Substitutions in a minibinder against a Rhizobium/Agrobacterium helix-turn-helix protein

The surface this binder covers consists of two short helices and the loops beside them, on a helix-turn-helix domain-containing protein from the Rhizobium/Agrobacterium group. It mixes small and nonpolar side chains with charges of both signs, and the 80-residue binder lays two helices across it. All structures and binding effects described here are computed, and none has been measured.

Target sequence: MVAGKKRRIETELGEFIVLNLAAVMEREREKHGLGKVEFAKFCQITAPSYLTILDGTANPTIYIITRISNALGIPVQELLFDAPKKERSAKRLQ

Starting binder: SKNEERLEYIFENLQEFVKEIRFEAKNNKDEGPFLIIQLEYIEEFLDRLIRKSKSPRLKRKLRELKKEAKELAEEIEKAQ

Folding the sequences together gives this model.
């Protein structure tokens, strides 16, 4: 039985998704020259929500993800999955 | 530990966030209510981080930042 292995893979996918979201958000913030307060306001999210996404520890709601998608004009699938591998590695906490 | 390193990282970002709020409060008077609400969320979040940290040194930093956030919210409210 590989149930423990399956759970680990699912946990890693969740962390990957949140780190991808963080990378895309920081890319966009830097592109637009916004401070973090300005960016949180632009995305209509709170400071804790934003900062826990950056740390990779958030479990953002679908509503938060949708707000970010709409604010940035980036489709949800790109926001969650399609950040360049190089950018994700550079944004990882080491 | 990795947990304490993550908490330290969050603390540093929260510290910078509070500095940005102070700057915005001085330069954008219409944003006071939004900034107060953000500081209240930050205070509640800091309470959770304080409970989670196992480091007396980090707990002290977190409490100091909470006091700063509370005082800043009071300053902004008085200026309204």

The binder's first helix runs past target G35, K36, V37, L51 and D55, while its second meets target K41, T46, P48 and T52. Both reach target A47. Each candidate is made from the best design so far, the incumbent, and compared with it.

The first candidate changes E to Q at position 20 and L to M at position 35. Binder E20 lies against target G35 and V37 and hydrogen bonds to the backbone of K36 and V37, while binder L35 only grazes V37. Predicted binding is weaker, and the candidate cannot be placed reliably. Backbone NH groups at the start of a helix welcome a negative charge, so losing the carboxylate may matter, though the methionine could also contribute.

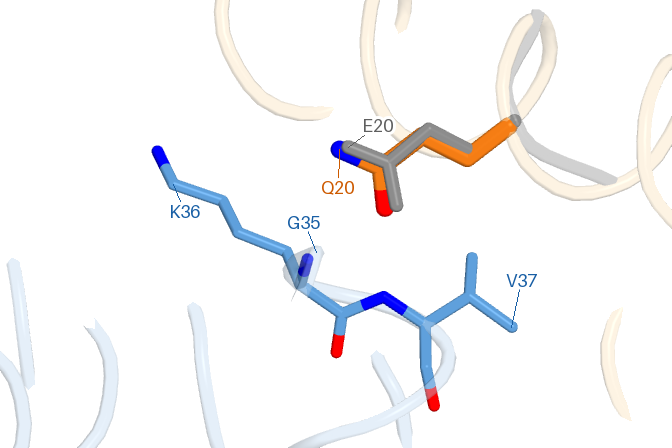
E to Q at binder position 20, overlaid on the incumbent's pose near target G35, K36 and V37, with the old side chain gray, the new one orange and target residues blue. Throughout, dashed lines are the polar contacts of just the one model drawn; only those that persist from model to model count as bonds in the text.

Next comes I to V at position 42, where the binder's isoleucine rests on target A47. This is expected to reduce affinity, and the docking becomes uncertain. Valine is one carbon shorter and may not reach so small a partner.

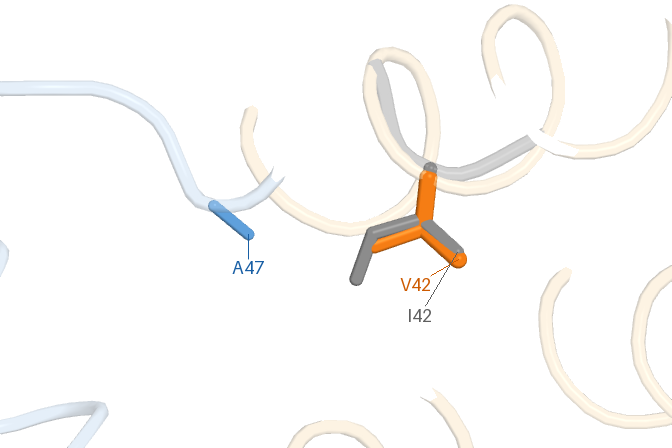
I to V at binder position 42, overlaid on the incumbent's pose beside target A47.

Another candidate changes R to K at position 6, where the binder's arginine just brushes target T57. The result is a predicted loss, with no dependable binding geometry. Lysine keeps the charge, and such a faint original contact does little to explain the outcome.

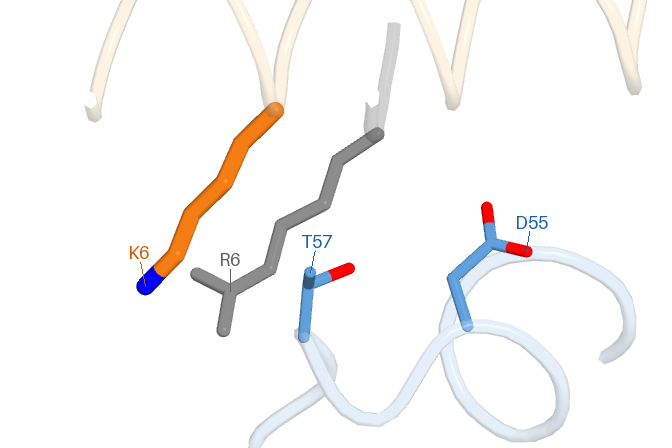
R to K at binder position 6, with target D55 and T57.

L to F at position 14 is paired with I to Q at position 21. Binder L14 sits against target L51, and binder I21 lightly touches target V37. The pair is computed to be unfavorable and leaves the placement in doubt. The ring may crowd L51, or glutamine may suit the nonpolar V37 poorly; the two effects cannot be separated.

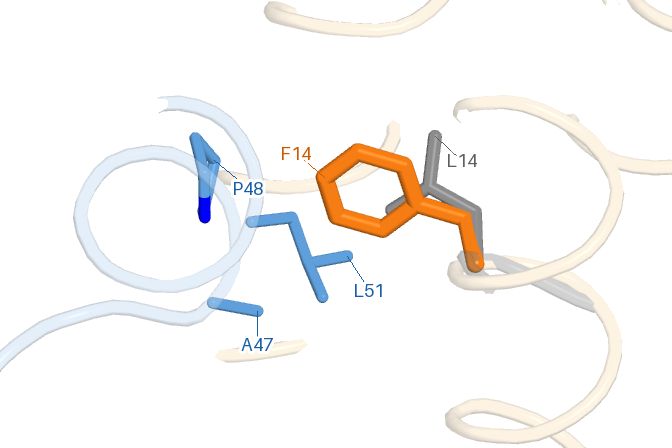
L to F at binder position 14, overlaid on the incumbent's pose near target A47, P48 and L51.

The following candidate combines I to Y at position 10 with E to I at position 20. Binder I10 grazes target D55, and binder E20 holds the backbone of target K36 and V37. Predicted affinity falls, and no clear docking emerges. An isoleucine side chain cannot make those hydrogen bonds, a plausible cause, although the bulky tyrosine may add to it.

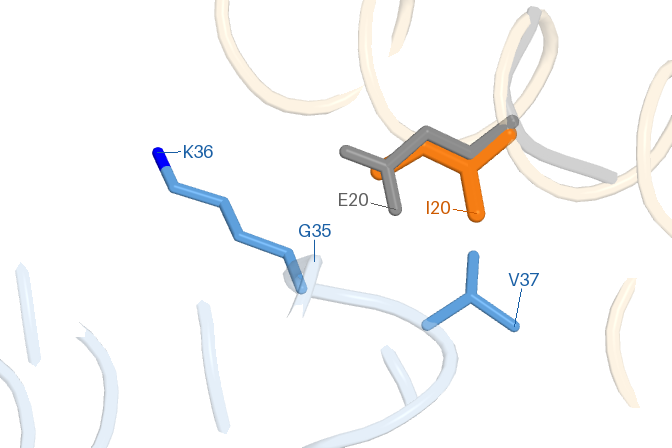
E to I at binder position 20, overlaid on the incumbent's pose near target G35, K36 and V37.

Y to F at position 9 comes with F to L at position 17. Binder Y9 leans on target D55, while binder F17 spans target K36, V37, A47 and L51. Together they give a predicted loss and an unreliable model of the complex. Leucine may underfill the space between the two target helices, but the missing tyrosine hydroxyl could count too.

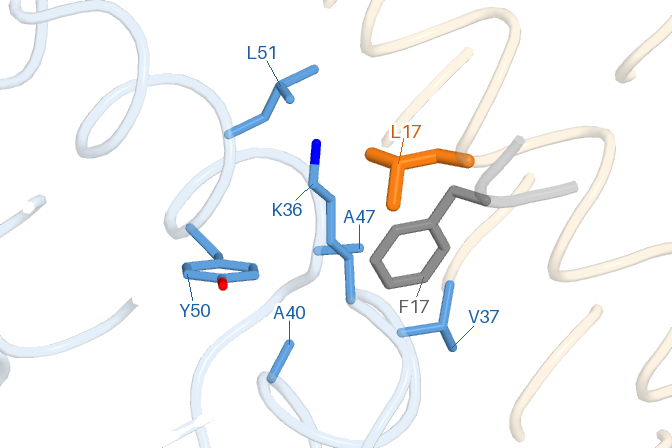
F to L at binder position 17, among target K36, V37, A40, A47, Y50 and L51.

Then come I to L at position 10 and F to S at position 23. Binder I10 has only its faint contact with target D55, and binder F23 has no lasting target contact. This pair is expected to enhance affinity and becomes the incumbent. The new L10 still only grazes D55 and S23 makes no consistent contact, but binder R6 now rests against target T57. The first helix may settle a little differently, though neither substitution can be credited alone.

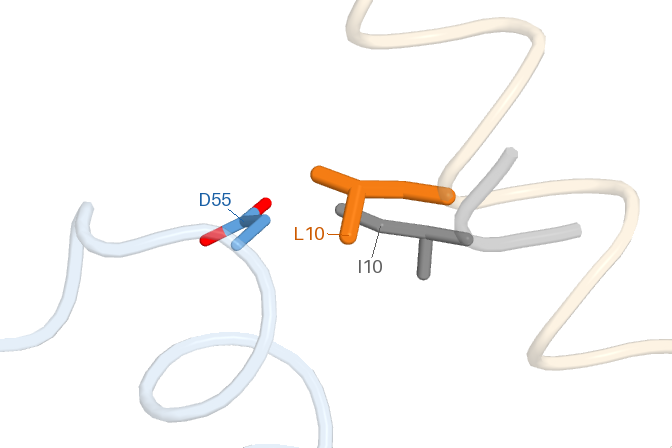
I to L at binder position 10, beside target D55.

On that background, F to Y at position 17 is combined with E to D at position 24. Binder F17 bridges the two target helices, and binder E24 lies near the like charge of target E38. The predicted loss is large, and the binder's position becomes uncertain. A hydroxyl may fit badly in the largely nonpolar site at 17, while aspartate keeps the negative charge at 24 and is a poorer helix former.

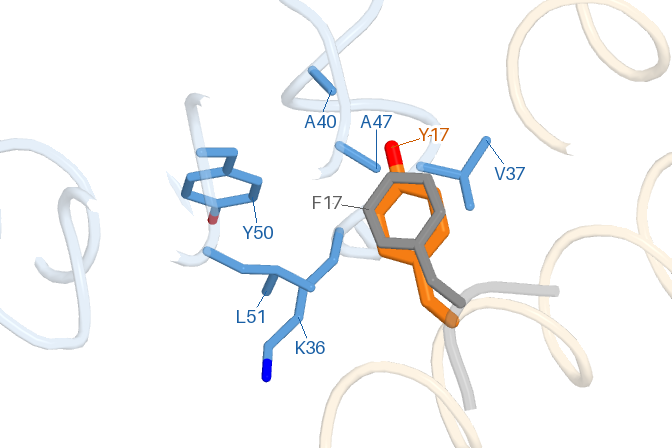
F to Y at binder position 17, surrounded by target K36, V37, A40, A47, Y50 and L51.

The next candidate changes R to L at position 6 and E to V at position 20. In the incumbent, binder R6 touches target T57, and binder E20 contacts target G35 and V37, hydrogen bonding to the latter's backbone. Predicted binding is much weaker, without a trustworthy placement. Both new side chains lack hydrogen-bonding groups, so either could be responsible.

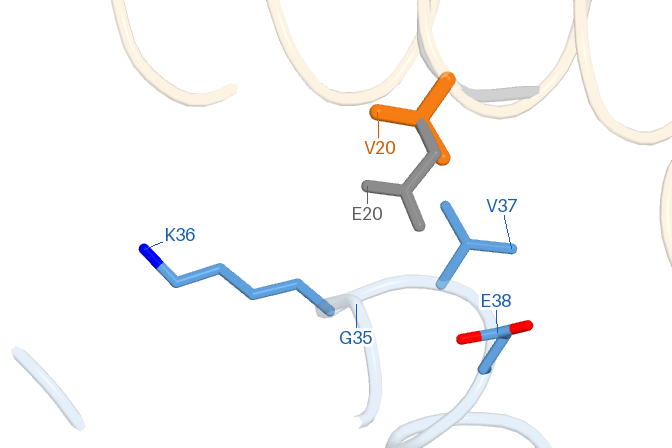
E to V at binder position 20, overlaid on the incumbent's pose near target G35, K36, V37 and E38.

L to Y at position 14 replaces the binder leucine that meets target L51. It is computed to be unfavorable. The tyrosine touches both P48 and L51, but binder N13 loses target L51, binder I21 loses target V37, and binder Q38 loses a hydrogen bond to the backbone of target I45. The larger ring probably nudges its neighbors off the surface, so its extra contact comes at a price.

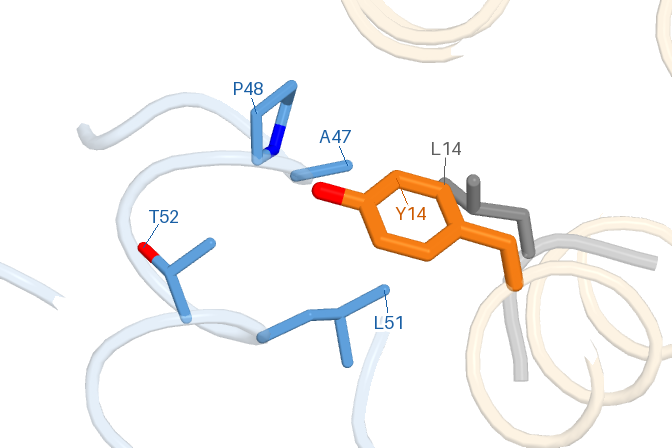
L to Y at binder position 14, with target A47, P48, L51 and T52.

F to Y at position 17 now appears alone, replacing the binder ring that contacts target K36, V37, A47 and L51. Affinity is expected to drop. Tyrosine keeps the same partners, so the contacts do not explain the loss, though burying a hydroxyl might. The drop is smaller than with aspartate at 24 included, which suggests that substitution carries its own cost.

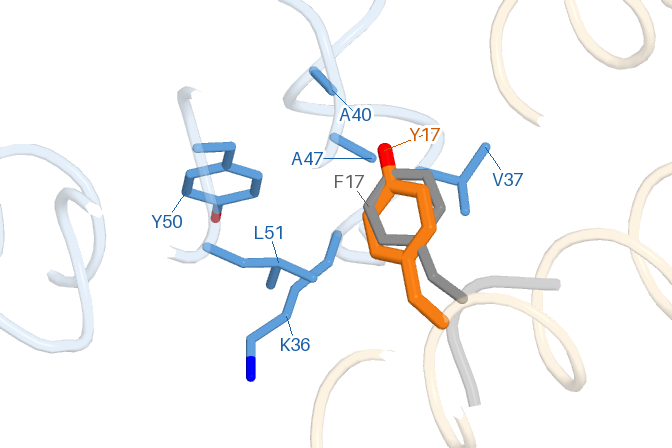
F to Y at binder position 17 as a single substitution, among target K36, V37, A40, A47, Y50 and L51.

E to L at position 24 replaces the binder glutamate close to target E38. The predicted gain is large, and this candidate takes over as incumbent. L24 nestles against target V37 and E38, probably exchanging charge repulsion for nonpolar contact. Farther along, binder R6 gains a salt bridge to target D55, and binder L10 settles onto target L51 and D55. Binder Q38 gives up its hydrogen bond to target I45 and binder I42 leaves target A47, suggesting a shift across the whole interface.

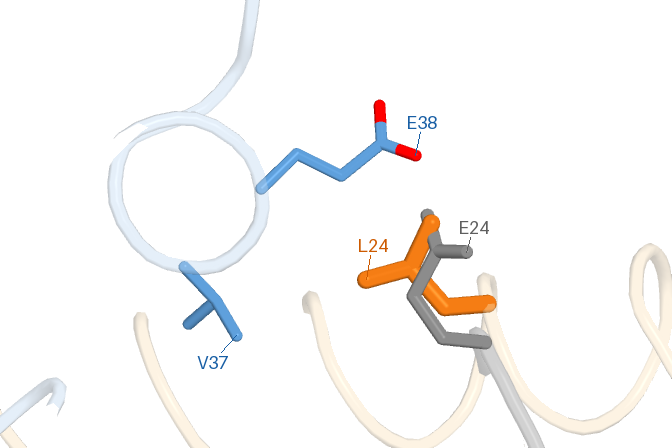
E to L at binder position 24, beside target V37 and E38.

R to D at position 6 is tried with F to W at position 34. Binder R6 now has both the salt bridge to target D55 and a hydrogen bond to T57, while binder F34 lies along target K41. The combination is computed to be strongly unfavorable. D6 makes no lasting target contact, whereas W34 keeps K41 and adds V37. Reversing the charge near D55 is the likelier cause, but tryptophan is not tested separately.

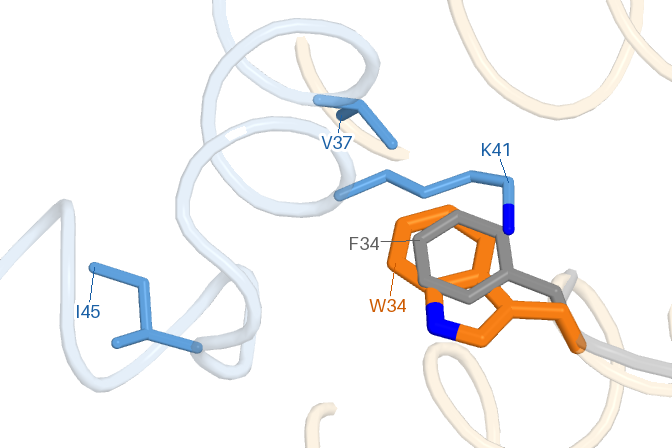
F to W at binder position 34, with target V37, K41 and I45.

E to M at position 20 replaces a binder side chain that now hydrogen bonds to the backbone of target K36, V37 and E38. Predicted binding is far weaker, and the docking is unresolved. Methionine has the reach but no carboxylate. This single substitution supports the idea that E20 caps the start of the target helix, consistent with the predicted losses in candidates carrying glutamine, isoleucine or valine here.

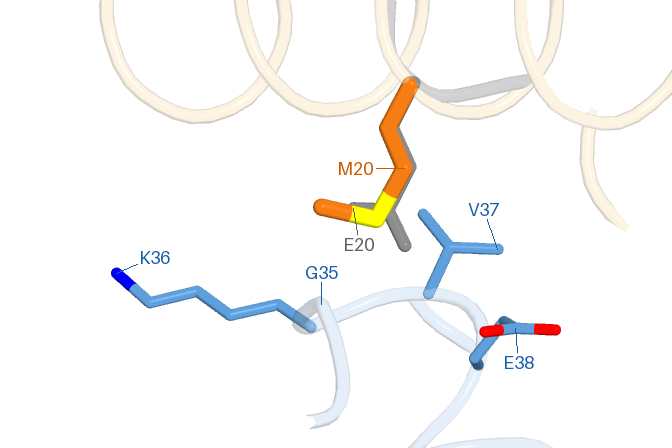
E to M at binder position 20, overlaid on the incumbent's pose near target G35, K36, V37 and E38.

I to L at position 42 alters a binder residue that now rests on target P48. It is expected to reduce affinity sharply, and no reliable complex is obtained. Leucine is the same size but branches differently. Taken with the valine result, this suggests that both length and shape matter here.

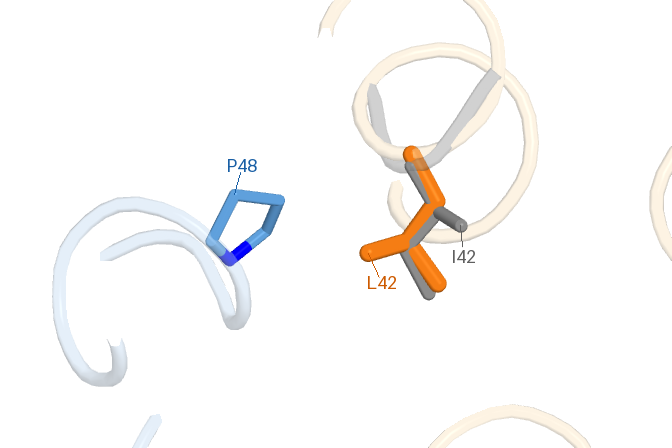
I to L at binder position 42, overlaid on the incumbent's pose beside target P48.

R to N at position 6 replaces the binder's link to target D55 and T57. A large predicted loss follows, with the placement in doubt. Asparagine is short and neutral, so it cannot form the salt bridge and may not reach either partner.

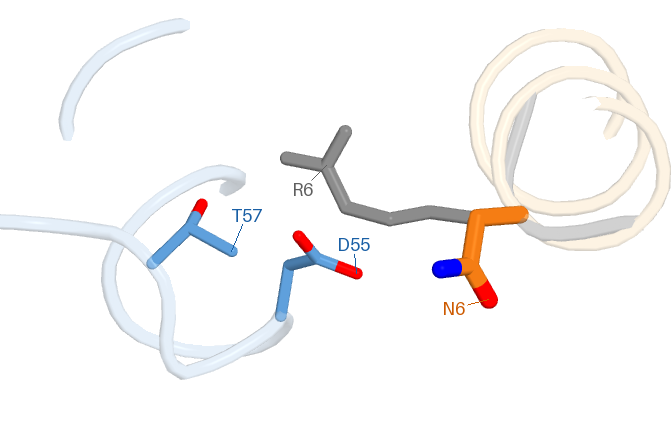
R to N at binder position 6, overlaid on the incumbent's pose near target D55 and T57.

N to K at position 28 is paired with Y to E at position 41. Binder N28 sits in a loop without a stable target contact, and binder Y41 covers target T46 and P48. Predicted binding is stronger, and both substitutions pass into the incumbent. K28 forms a salt bridge with target E38, while binder E41 keeps the tyrosine's partners. The new charge pair is an appealing explanation, but neither substitution is tested alone.

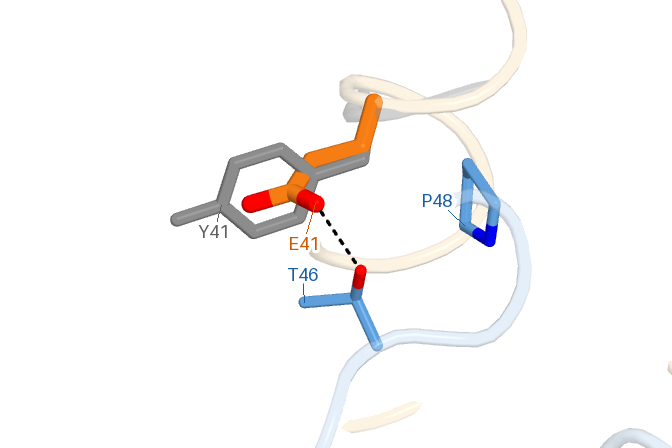
Y to E at binder position 41, with target T46 and P48.

R to K at position 6 is tried on this incumbent, where the binder's arginine engages target D55 and T57. Predicted affinity is essentially unchanged, and arginine stays. Lysine lies against D55 and keeps the salt bridge, though not the T57 hydrogen bond, so the charge appears to matter more. Since this substitution gives a predicted loss in the starting design, tolerance for it seems to depend on the surrounding interface.

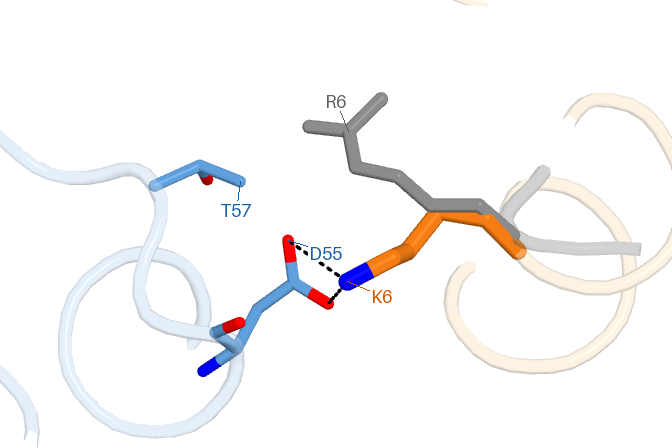
R to K at binder position 6 in the later background, with target D55 and T57.

The best design overall carries I to L at position 10, F to S at 23, E to L at 24, N to K at 28 and Y to E at 41. Its predicted binding is much stronger than the starting design's, and its interface is modelled with confidence.

Final binder: SKNEERLEYLFENLQEFVKEIRSLAKNKKDEGPFLIIQLEEIEEFLDRLIRKSKSPRLKRKLRELKKEAKELAEEIEKAQ

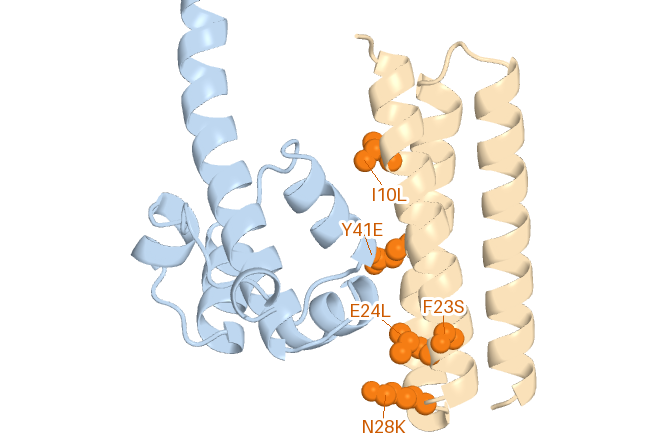
The final complex, with the target pale blue, the binder pale orange and side chains that differ from the start as orange spheres.

For this target, the predictions favor a nonpolar center on the binder: phenylalanine at 17 between the two target helices, leucines at 10 and 14 against target L51, and isoleucine at 42 against target P48. They favor glutamate at 20 to meet the backbone of target K36 to E38, leucine at 24 beside target V37 and E38, and a long, positive side chain at 6 for target D55. Lysine at 28 facing target E38 is also favored, though only as part of a pair. The final model also retains binder E31 and F34 at target K41, binder Q38 at the backbone of target A47, and binder F45 over target P48 and T52, none of them varied alone.

The predictions argue against an acid at binder position 24, removing the carboxylate at 20, a short or negative residue at 6, tyrosine at 14 or 17, and even close relatives of isoleucine at 42.